Mutational analysis of an antibody Fv against an AlpA family phage regulatory protein

The surface covered by the antibody, on an AlpA family phage regulatory protein from Gluconobacter, ran from a group of helices onto neighbouring strands and a loop. It was rich in basic and polar side chains, with an exposed tyrosine in the helical part and a valine in the loop.

Target sequence: MFEMSETLDQLLTAQEVAGKLRTTQSNLYRKIKAGRFPAPIQLSVRCVRWRESDVVRWLNSLPTSAPSEADLETA

Starting Fv sequence: VH: QVQLQQSGAELVRPGTSVKVSCKASGYEFEYYPMQWIKQRPGQGLEWIGVIKPANGLTDYNANFKGKATLTADKSSSIVYMQLSSLTSDDSAVYFCARDLSDPIPALAYWGQGTTLTVSS VL: DVVMTQTPLSLPVSLGDQASISCSSSQSLLDSDGDTQLHWYLQKPGQSPKLLIYKVSNRASGVPDRFSGSGSGTYFTLKISRVEAEDLGVYFCSQSVQNPETFGGGTKLEIK

A model of the two together, with the target as the first chain:
Amino acid sequence: MFEMSETLDQLLTAQEVAGKLRTTQSNLYRKIKAGRFPAPIQLSVRCVRWRESDVVRWLNSLPTSAPSEADLETA
Amino acid sequence: QVQLQQSGAELVRPGTSVKVSCKASGYEFEYYPMQWIKQRPGQGLEWIGVIKPANGLTDYNANFKGKATLTADKSSSIVYMQLSSLTSDDSAVYFCARDLSDPIPALAYWGQGTTLTVSS
Amino acid sequence: DVVMTQTPLSLPVSLGDQASISCSSSQSLLDSDGDTQLHWYLQKPGQSPKLLIYKVSNRASGVPDRFSGSGSGTYFTLKISRVEAEDLGVYFCSQSVQNPETFGGGTKLEIK
């Protein structure tokens, strides 16, 4: 299986991140304040961006709603 | 609703300093930069600078470096602008303003303005 | 600094007329993200400026569709298809592609 192309890490705005997570910018900043979402890169005083890879890594770190194999084995 | 409420009019003497405040409500204050704009009659609008309250980062128009100092108090949701060594050229209406959103750097929310009169 | 030049300085109209205001910049307003950071504001007497149009052609919330913006590069136009009394005041264009943010000198829309 060949790789299709070199993956480029995109920079996302707060609007784009909120859209991808189907949430609001207000909720996004609330999560950041609580330490529950990665802080953005500060490009300038008026400009913040997230690396797409950081957002994906955060998403992949969340549990699923399915029971774990450990729970099934101990039951 | 986003609201920006500025402090009242100031009448001051040349050579003194003044501190104007801008109290914000209705949004996550510390994460949105706050701008300051000067308006003199017949001189149009001048951008003074910007502060991000979360980390205190500032950027200034070169024409206002040494004249204006921006600070923020996160606990009260207030941005302050101090103007030093006042002269008659500093007589103007001063506005605080916030961008529409990230990534839209267009000033969508404005305070009501603070009139500063520097009189000898 | 980016110089913003507005014409005309004063624009007398009759109610119901079409109005057109021009704004030019000393350099391109296209940012590195491909957005053109040209904005329009209206300031009525004794009031703060109010955002009308952002990024050339996008109407801010609550702005009637009789307001439209167009242009690219260094030349931009604001049009009002049917002027109403509430539209009177001073119009400013601005750029926010680089600091300091700069404004045009203003265009006063007034009744003949």
């Amino acid at each position: 299986m060949f790789e299709m192309s070199e993956t480029l890490d995109q920079l996302l705005t707060a609007q784009e991140v909120a859209g991808k997570l189907r949430t609001t910018q207000s909720n996004l900043y609330r999560k950041i304040k609580a330490g529950r979402f990665p802080a953005p890169i500060q490009l300038s005083v008026r400009c913040v961006r997230w690396r797409e890879s950081d957002v994906v890594r955060w998403l992949n770190s969340l549990p699923t709603s399915a029971p774990s194999e450990a729970d099934l084995e101990t039951a | 609703q986003v609201q920006l409420q500025q402090s009242g009019a100031e009448l001051v003497r040349p050579g003194t300093s003044v501190k104007v405040s801008c109290k914000a409500s209705g949004y996550e204050f510390e994460y949105y930069p706050m701008q300051w704009i000067k308006q003199r009659p017949g001189q149009g609008l001048e951008w003074i600078g910007v502060i991000k309250p979360a980390n205190g980062l500032t950027d200034y128009n070169a024409n206002f470096k040494g004249k204006a100092t921006l600070t923020a108090d996160k606990s009260s949701s207030i941005v302050y602008m101090q103007l030093s060594s006042l002269t008659s050229d500093d007589s103007a209406v001063y506005f605080c303003a916030r961008d529409l959103s990230d990534p839209i750097p267009a000033l969508a929310y404005w305070g009501q303005g603070t009139t500063l009169t520097v009189s000898s | 600094d980016v110089v913003m030049t507005q014409t005309p300085l004063s624009l007398p109209v009759s109610l119901g007329d079409q109005a057109s205001i021009s704004c030019s910049s000393s350099q391109s307003l296209l940012d590195s993200d491909g957005d053109t950071q040209l904005h329009w504001y209206l300031q009525k007497p004794g009031q703060s400026p109010k955002l009308l149009i952002y990024k050339v052609s996008n109407r801010a919330s609550g702005v009637p569709d009789r307001f439209s913006g167009s242009g690219s590069g260094t030349y931009f136009t604001l049009k009002i298809s049917r002027v109403e009394a509430e539209d009177l005041g001073v119009y400013f264009c601005s750029q926010s592609v680089q600091n300091p943010e700069t404004f045009g000198g203003g265009t006063k829309l007034e009744i003949k």

All structures and binding outcomes described here were computed by a model that predicts structure, and none was measured experimentally. Residues are numbered sequentially along each chain, without an antibody numbering scheme. Antibody residues are labelled heavy or light, and all others belong to the target.

In the starting model, target R46 formed salt bridges with heavy D99 and light E101 and lay against heavy P33, Q35 and V50. Target R49 paired with heavy D102 and light D33. CDR-H1 covered target Y29 and K33, while CDR-H2 met target Q42.

1. The first round tested light D33Q in CDR-L1, where the aspartate formed a salt bridge with target R49. The predicted stability of the complex was essentially unchanged, and the starting design was kept. The glutamine only grazed R49. This salt bridge appeared dispensable, perhaps because heavy D102 also paired with the arginine.

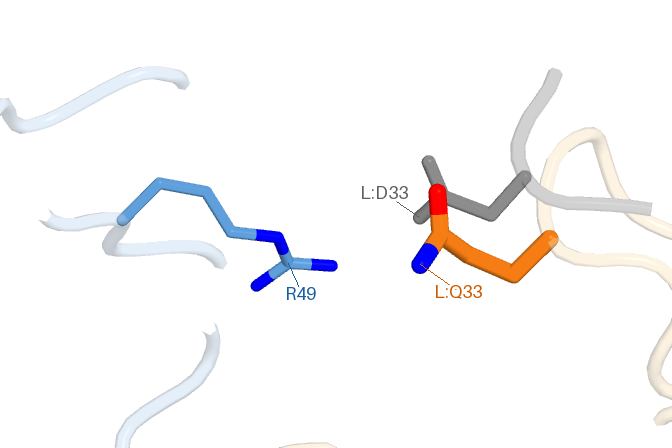
Light D33Q beside target R49, with the old side chain in gray, the new one in orange and the target in blue. Each close-up shows one of several predicted models, with close polar atoms joined by dashes; the description keeps to bonds found in a majority of the models.

2. Heavy P103V replaced a CDR-H3 proline that rested against target T13 and Q15. The mutation was predicted to destabilize the complex severely and was discarded. No reliable pose emerged, so the contacts of the valine were unknown. Proline restricts the backbone, and here it may have held the loop in a shape that presented the adjacent heavy D102 to the target.

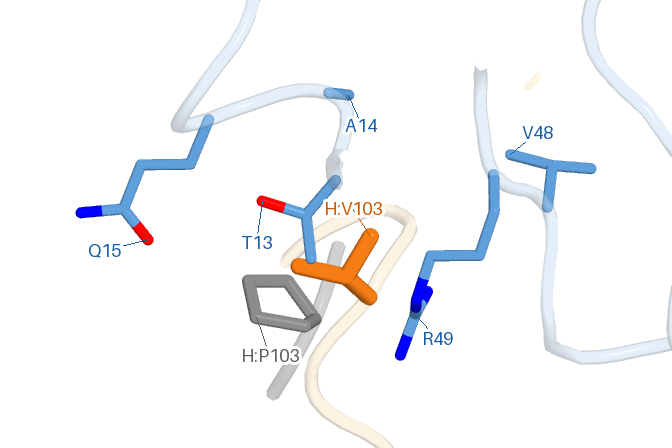
Heavy P103V laid onto the earlier design's pose, near target T13, A14, Q15, V48 and R49.

3. This round combined heavy Y31Q and heavy I51F. The CDR-H1 tyrosine lay against target Y29 and K33, whereas the CDR-H2 isoleucine hardly reached target V45. A large destabilization was predicted, and neither mutation was kept. The antibody could not be placed with confidence. Loss of the aromatic surface or crowding by the larger phenylalanine could have been responsible.

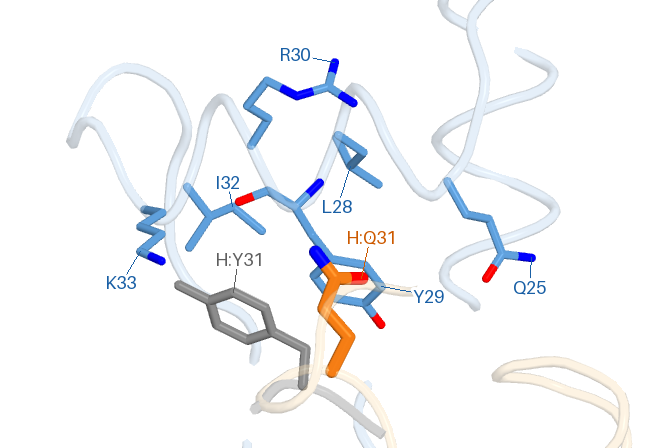
Heavy Y31Q laid onto the earlier design's pose, near target Y29, I32 and K33.

4. Heavy K52L was paired with heavy D102H. The lysine lay along target Q42 and hydrogen bonded to it. The aspartate formed a salt bridge with target R49, sat against A14 while hydrogen bonding to its backbone, and bonded to Q25 through its own backbone. The pair was predicted to destabilize the complex and was dropped. The leucine made only marginal contact with Q42 and V45. The histidine touched A14 and Y29 and kept the backbone bond to Q25, but lacked both polar interactions of the carboxylate. Losses at either position could have explained the result.

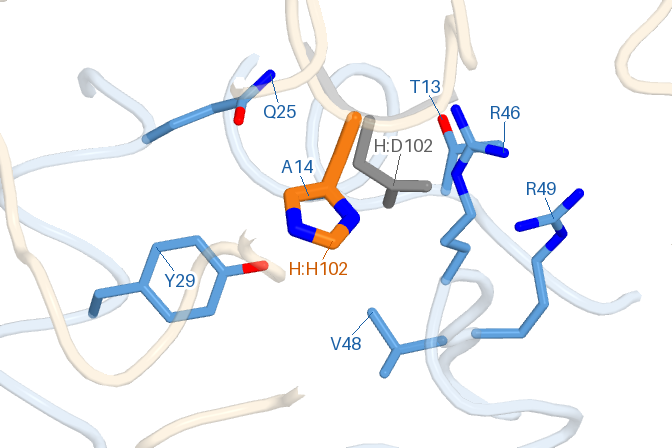
Heavy D102H among target A14, Q25, Y29 and R49.

5. In CDR-H2, heavy L57M altered a leucine in contact with target Q42. It was predicted neither to stabilize nor to destabilize the complex, so the leucine stayed. The methionine reached both Q42 and V45, while heavy K52 ceased to rest against Q42. The gain and the loss may have cancelled.

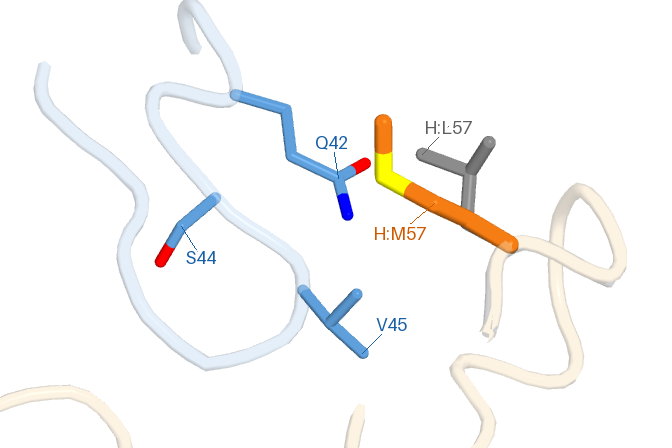
Heavy L57M with target Q42, S44 and V45.

6. Heavy D99E lengthened the CDR-H3 acid that paired with target R46. Predicted stability remained about the same, and the mutation was not adopted. The glutamate scarcely contacted R46, heavy Q35 lost its hydrogen bond to that arginine, and heavy K52 no longer lay against target Q42. The exact geometry of this salt bridge therefore seemed unimportant, possibly because light E101 still offered a countercharge.

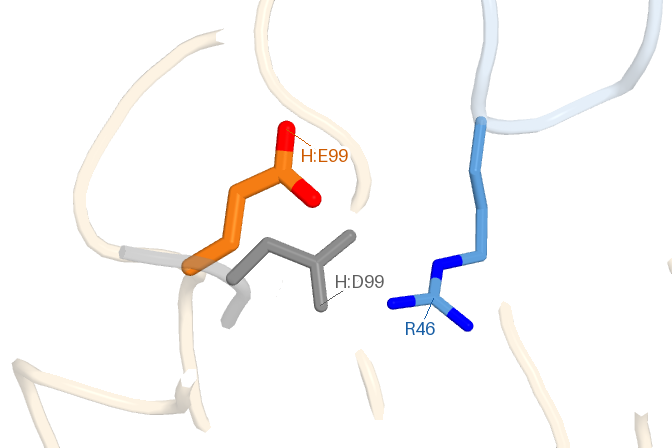
Heavy D99E beside target R46.

7. Heavy P33G and heavy D99H changed two neighbours of target R46, the proline that lay against it and the aspartate that balanced its charge. Together they were predicted to destabilize the complex greatly, and both were rejected. The model gave no dependable pose. Glycine may have loosened CDR-H1, and histidine removed a negative charge beside the arginine, but their effects could not be separated.

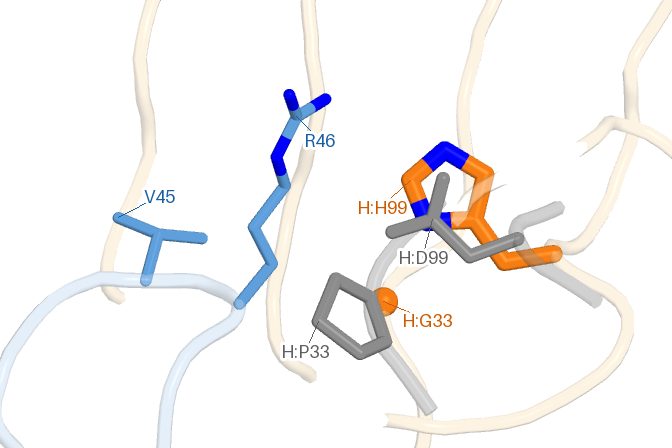
Heavy P33G and heavy D99H with target V45 and R46.

8. Heavy Y31R was introduced with heavy S101T. The tyrosine contacted target Y29 and K33, and the CDR-H3 serine only brushed target Q25. The prediction was a severe destabilization, which left the starting design in place. No new contacts could be assigned with confidence. An arginine near K33 might have been repelled, and the result echoed round 3 in suggesting a need for the aromatic ring, although a second mutation was present each time.

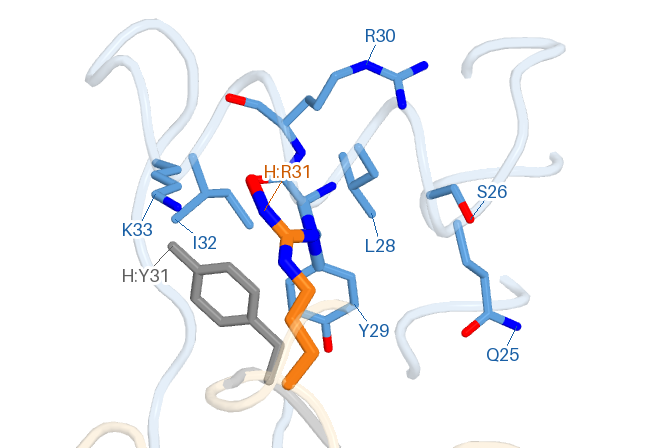
Heavy Y31R near target Y29, R30, I32 and K33.

9. Heavy P105K replaced a CDR-H3 proline that made only glancing contact with target R46. This mutation was predicted to stabilize the complex, and the variant became the best design so far. The lysine lay against R46. Since both residues are positive, direct charge attraction was an unlikely cause. The long aliphatic part of the lysine may have helped to enclose the arginine while nearby acids offset the charge, or removing the proline may have relaxed the loop.

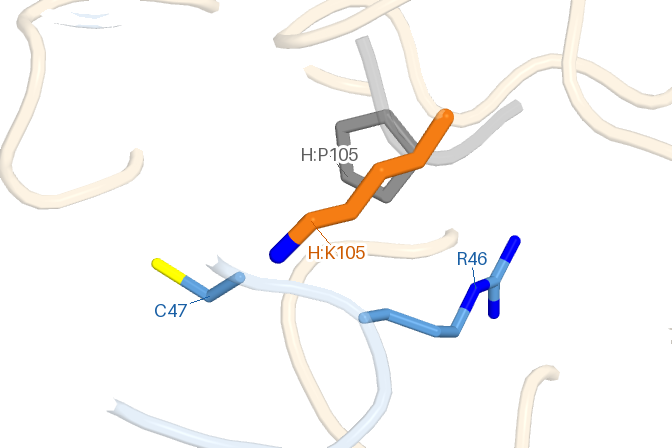
Heavy P105K with target R46 and C47.

10. With heavy K105 carried forward, heavy K52L was tested alone, removing a lysine that hydrogen bonded to target Q42. Its predicted effect was neutral, and it was not retained. The leucine again only skimmed Q42 and V45. The hydrogen bond thus seemed expendable, which pointed to heavy D102H as the likelier cause of the loss in round 4, although the backgrounds differed.

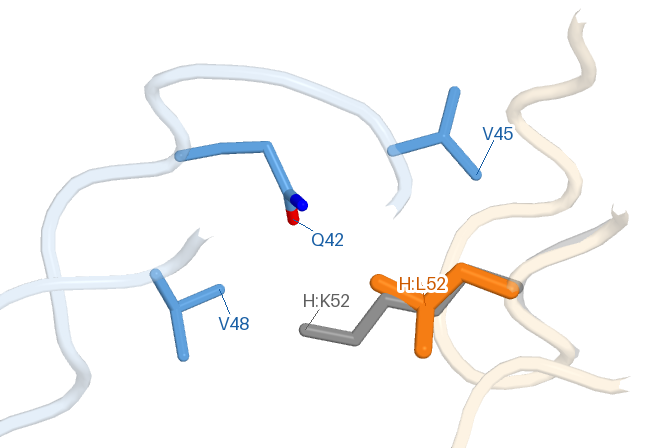
Heavy K52L with target Q42, V45 and V48.

11. Heavy Y31F and heavy S101D were made together. The tyrosine by now lay against target Y29, I32 and K33, while the serine remained at the fringe of target Q25. The pair was predicted to stabilize the complex, and both entered the best design so far. The phenylalanine kept the same neighbours, so those contacts did not need the hydroxyl, and the aspartate settled against Q25. A more hydrophobic ring, the closer contact with Q25 or added negative charge near a basic surface could each have contributed.

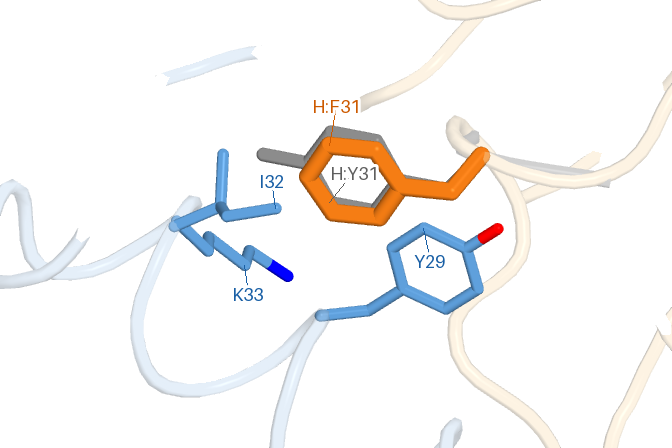
Heavy Y31F with target Y29, I32 and K33.

12. Heavy D99E and heavy D101N modified two CDR-H3 aspartates, the first paired with target R46 and the second resting on target Q25. No appreciable change in stability was predicted, and both aspartates stayed. This time the glutamate kept the salt bridge, and the asparagine preserved the contact with Q25. Around R46, light N99 gained a hydrogen bond and light E101 made closer contact, while heavy Q35 lost contact. A charge at heavy position 101 appeared unnecessary, unless these rearrangements compensated for its removal.

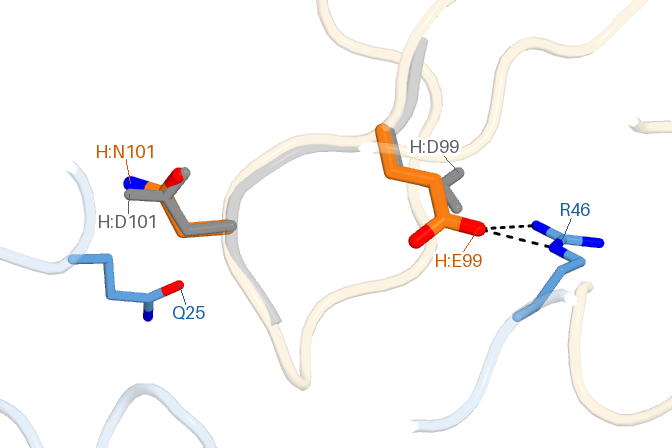
Heavy D99E and heavy D101N with target Q25 and R46.

13. Light D35N neutralized a CDR-L1 aspartate that had no consistent contact with the target. It was predicted to destabilize the complex strongly, and the variant was set aside. The pose shifted, and the asparagine hydrogen bonded to target Q25. Heavy Y32 gained a hydrogen bond to K33, heavy D102 met Y29 and heavy P103 met Q25. However, heavy E28 lost its contacts with Y29 and R30, including a salt bridge it had by then formed with R30. The new contacts apparently did not make up for the displacement.

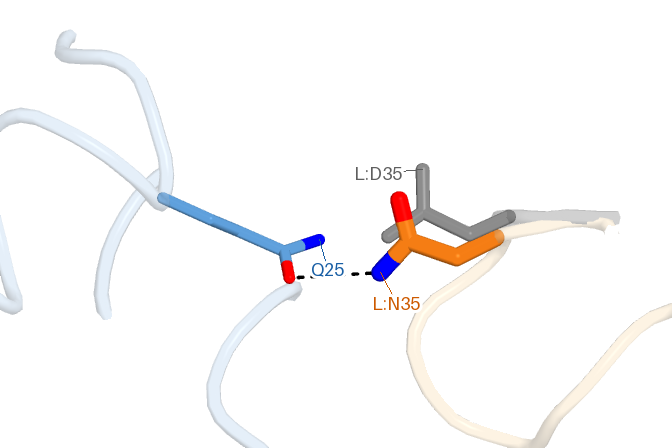
Light D35N beside target Q25, with the old binder laid onto the new pose.

14. Two arginines were introduced by heavy Y32R and light E101R. The tyrosine lay against target Y29, and the CDR-L3 glutamate formed a salt bridge with target R46. The combination was predicted to destabilize the complex severely and was not carried forward. No trustworthy pose was found. Charge reversal beside R46 was a plausible cause, although this round alone could not distinguish the mutations.

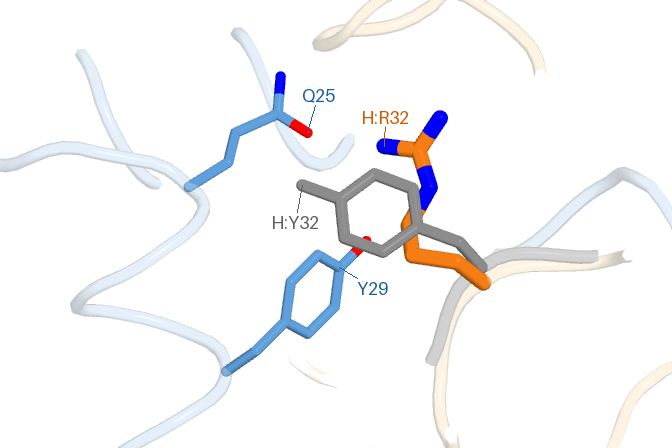
Heavy Y32R laid onto the earlier design's pose, near target Q25 and Y29.

15. Heavy Y32R was then made by itself, again replacing the tyrosine next to target Y29. The complex was predicted to be about as stable as before, and the tyrosine was kept. The arginine maintained contact with Y29, and heavy E28 gained a salt bridge to target K33. This tolerance implicated light E101R in the preceding result, probably through repulsion of R46.

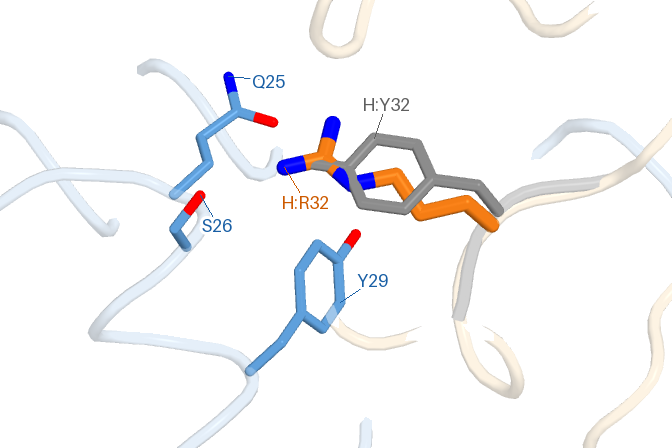
Heavy Y32R with target Q25, S26 and Y29.

16. Heavy A54L in CDR-H2 was combined with light D35N, at two positions without persistent target contact. The pair was predicted to stabilize the complex and gave a new best design so far. Neither new side chain engaged the target steadily, but heavy E30 regained its salt bridge with target K33 and heavy K52 again lay along target Q42. The contrast with round 13 suggested that the leucine changed how the asparagine was accommodated, although the contacts did not explain how.

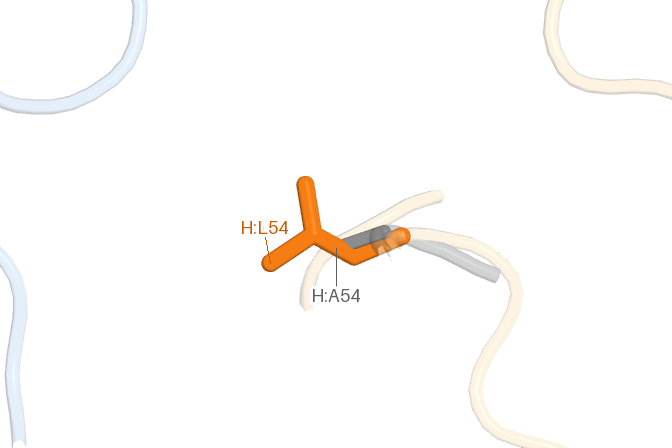
Heavy A54L, with no target residue near enough to be drawn.

17. Heavy P33V and heavy V50Y changed a proline touching target R46 and a valine touching both target V45 and R46. They were predicted to destabilize the complex, and neither was adopted. Both new side chains contacted V45 and R46, and heavy L57 reached V45. However, heavy Q35 lost contact with R46, heavy K52 lost its hydrogen bond to Q42, and heavy E30 lost its salt bridge with K33. Extra bulk around the target loop may have disturbed the fit elsewhere.

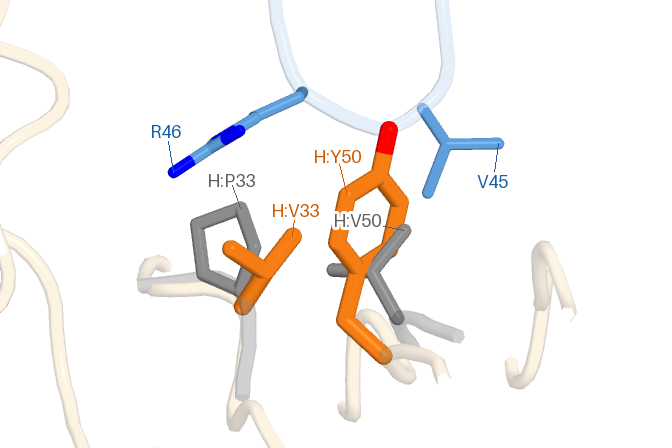
Heavy P33V and heavy V50Y with target V45 and R46.

The best design overall came from round 16 and carried heavy Y31F, A54L, S101D and P105K together with light D35N. It was predicted to form a far more stable complex than the starting Fv.

Final Fv sequence: VH: QVQLQQSGAELVRPGTSVKVSCKASGYEFEFYPMQWIKQRPGQGLEWIGVIKPLNGLTDYNANFKGKATLTADKSSSIVYMQLSSLTSDDSAVYFCARDLDDPIKALAYWGQGTTLTVSS VL: DVVMTQTPLSLPVSLGDQASISCSSSQSLLDSDGNTQLHWYLQKPGQSPKLLIYKVSNRASGVPDRFSGSGSGTYFTLKISRVEAEDLGVYFCSQSVQNPETFGGGTKLEIK

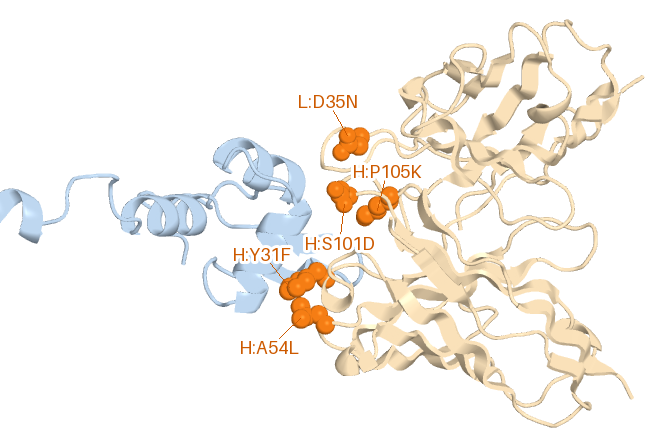
The whole final complex, with the target in pale blue, the antibody in pale orange and the side chains that differ from the start as orange spheres.

Taken together, the predictions favored a binder that met the target's arginines with acids and a close fit. At target R46 this meant light E101, aspartate or glutamate at heavy 99, lysine at heavy 105, and the compact proline and valine at heavy 33 and 50. At target R49 and the neighbouring T13 to Q15, they favored heavy D102 followed by heavy P103. Against target Y29, I32 and K33, the preferred designs had an aromatic ring at heavy 31, while aspartate or asparagine at heavy 101 suited target Q25. Light 33 and heavy 32, 52 and 57 each tolerated the substitution tested alone.

The predictions argued against replacing heavy P103 with valine or reversing the charge of light E101. Less directly, because the evidence came from paired mutations, they disfavored histidine in place of the acids at heavy 99 or 102, loss of the ring at heavy 31, and added bulk around target V45 and R46. Light D35N was favored only in the company of heavy A54L, so even mutations outside the contact surface needed to be judged in combination.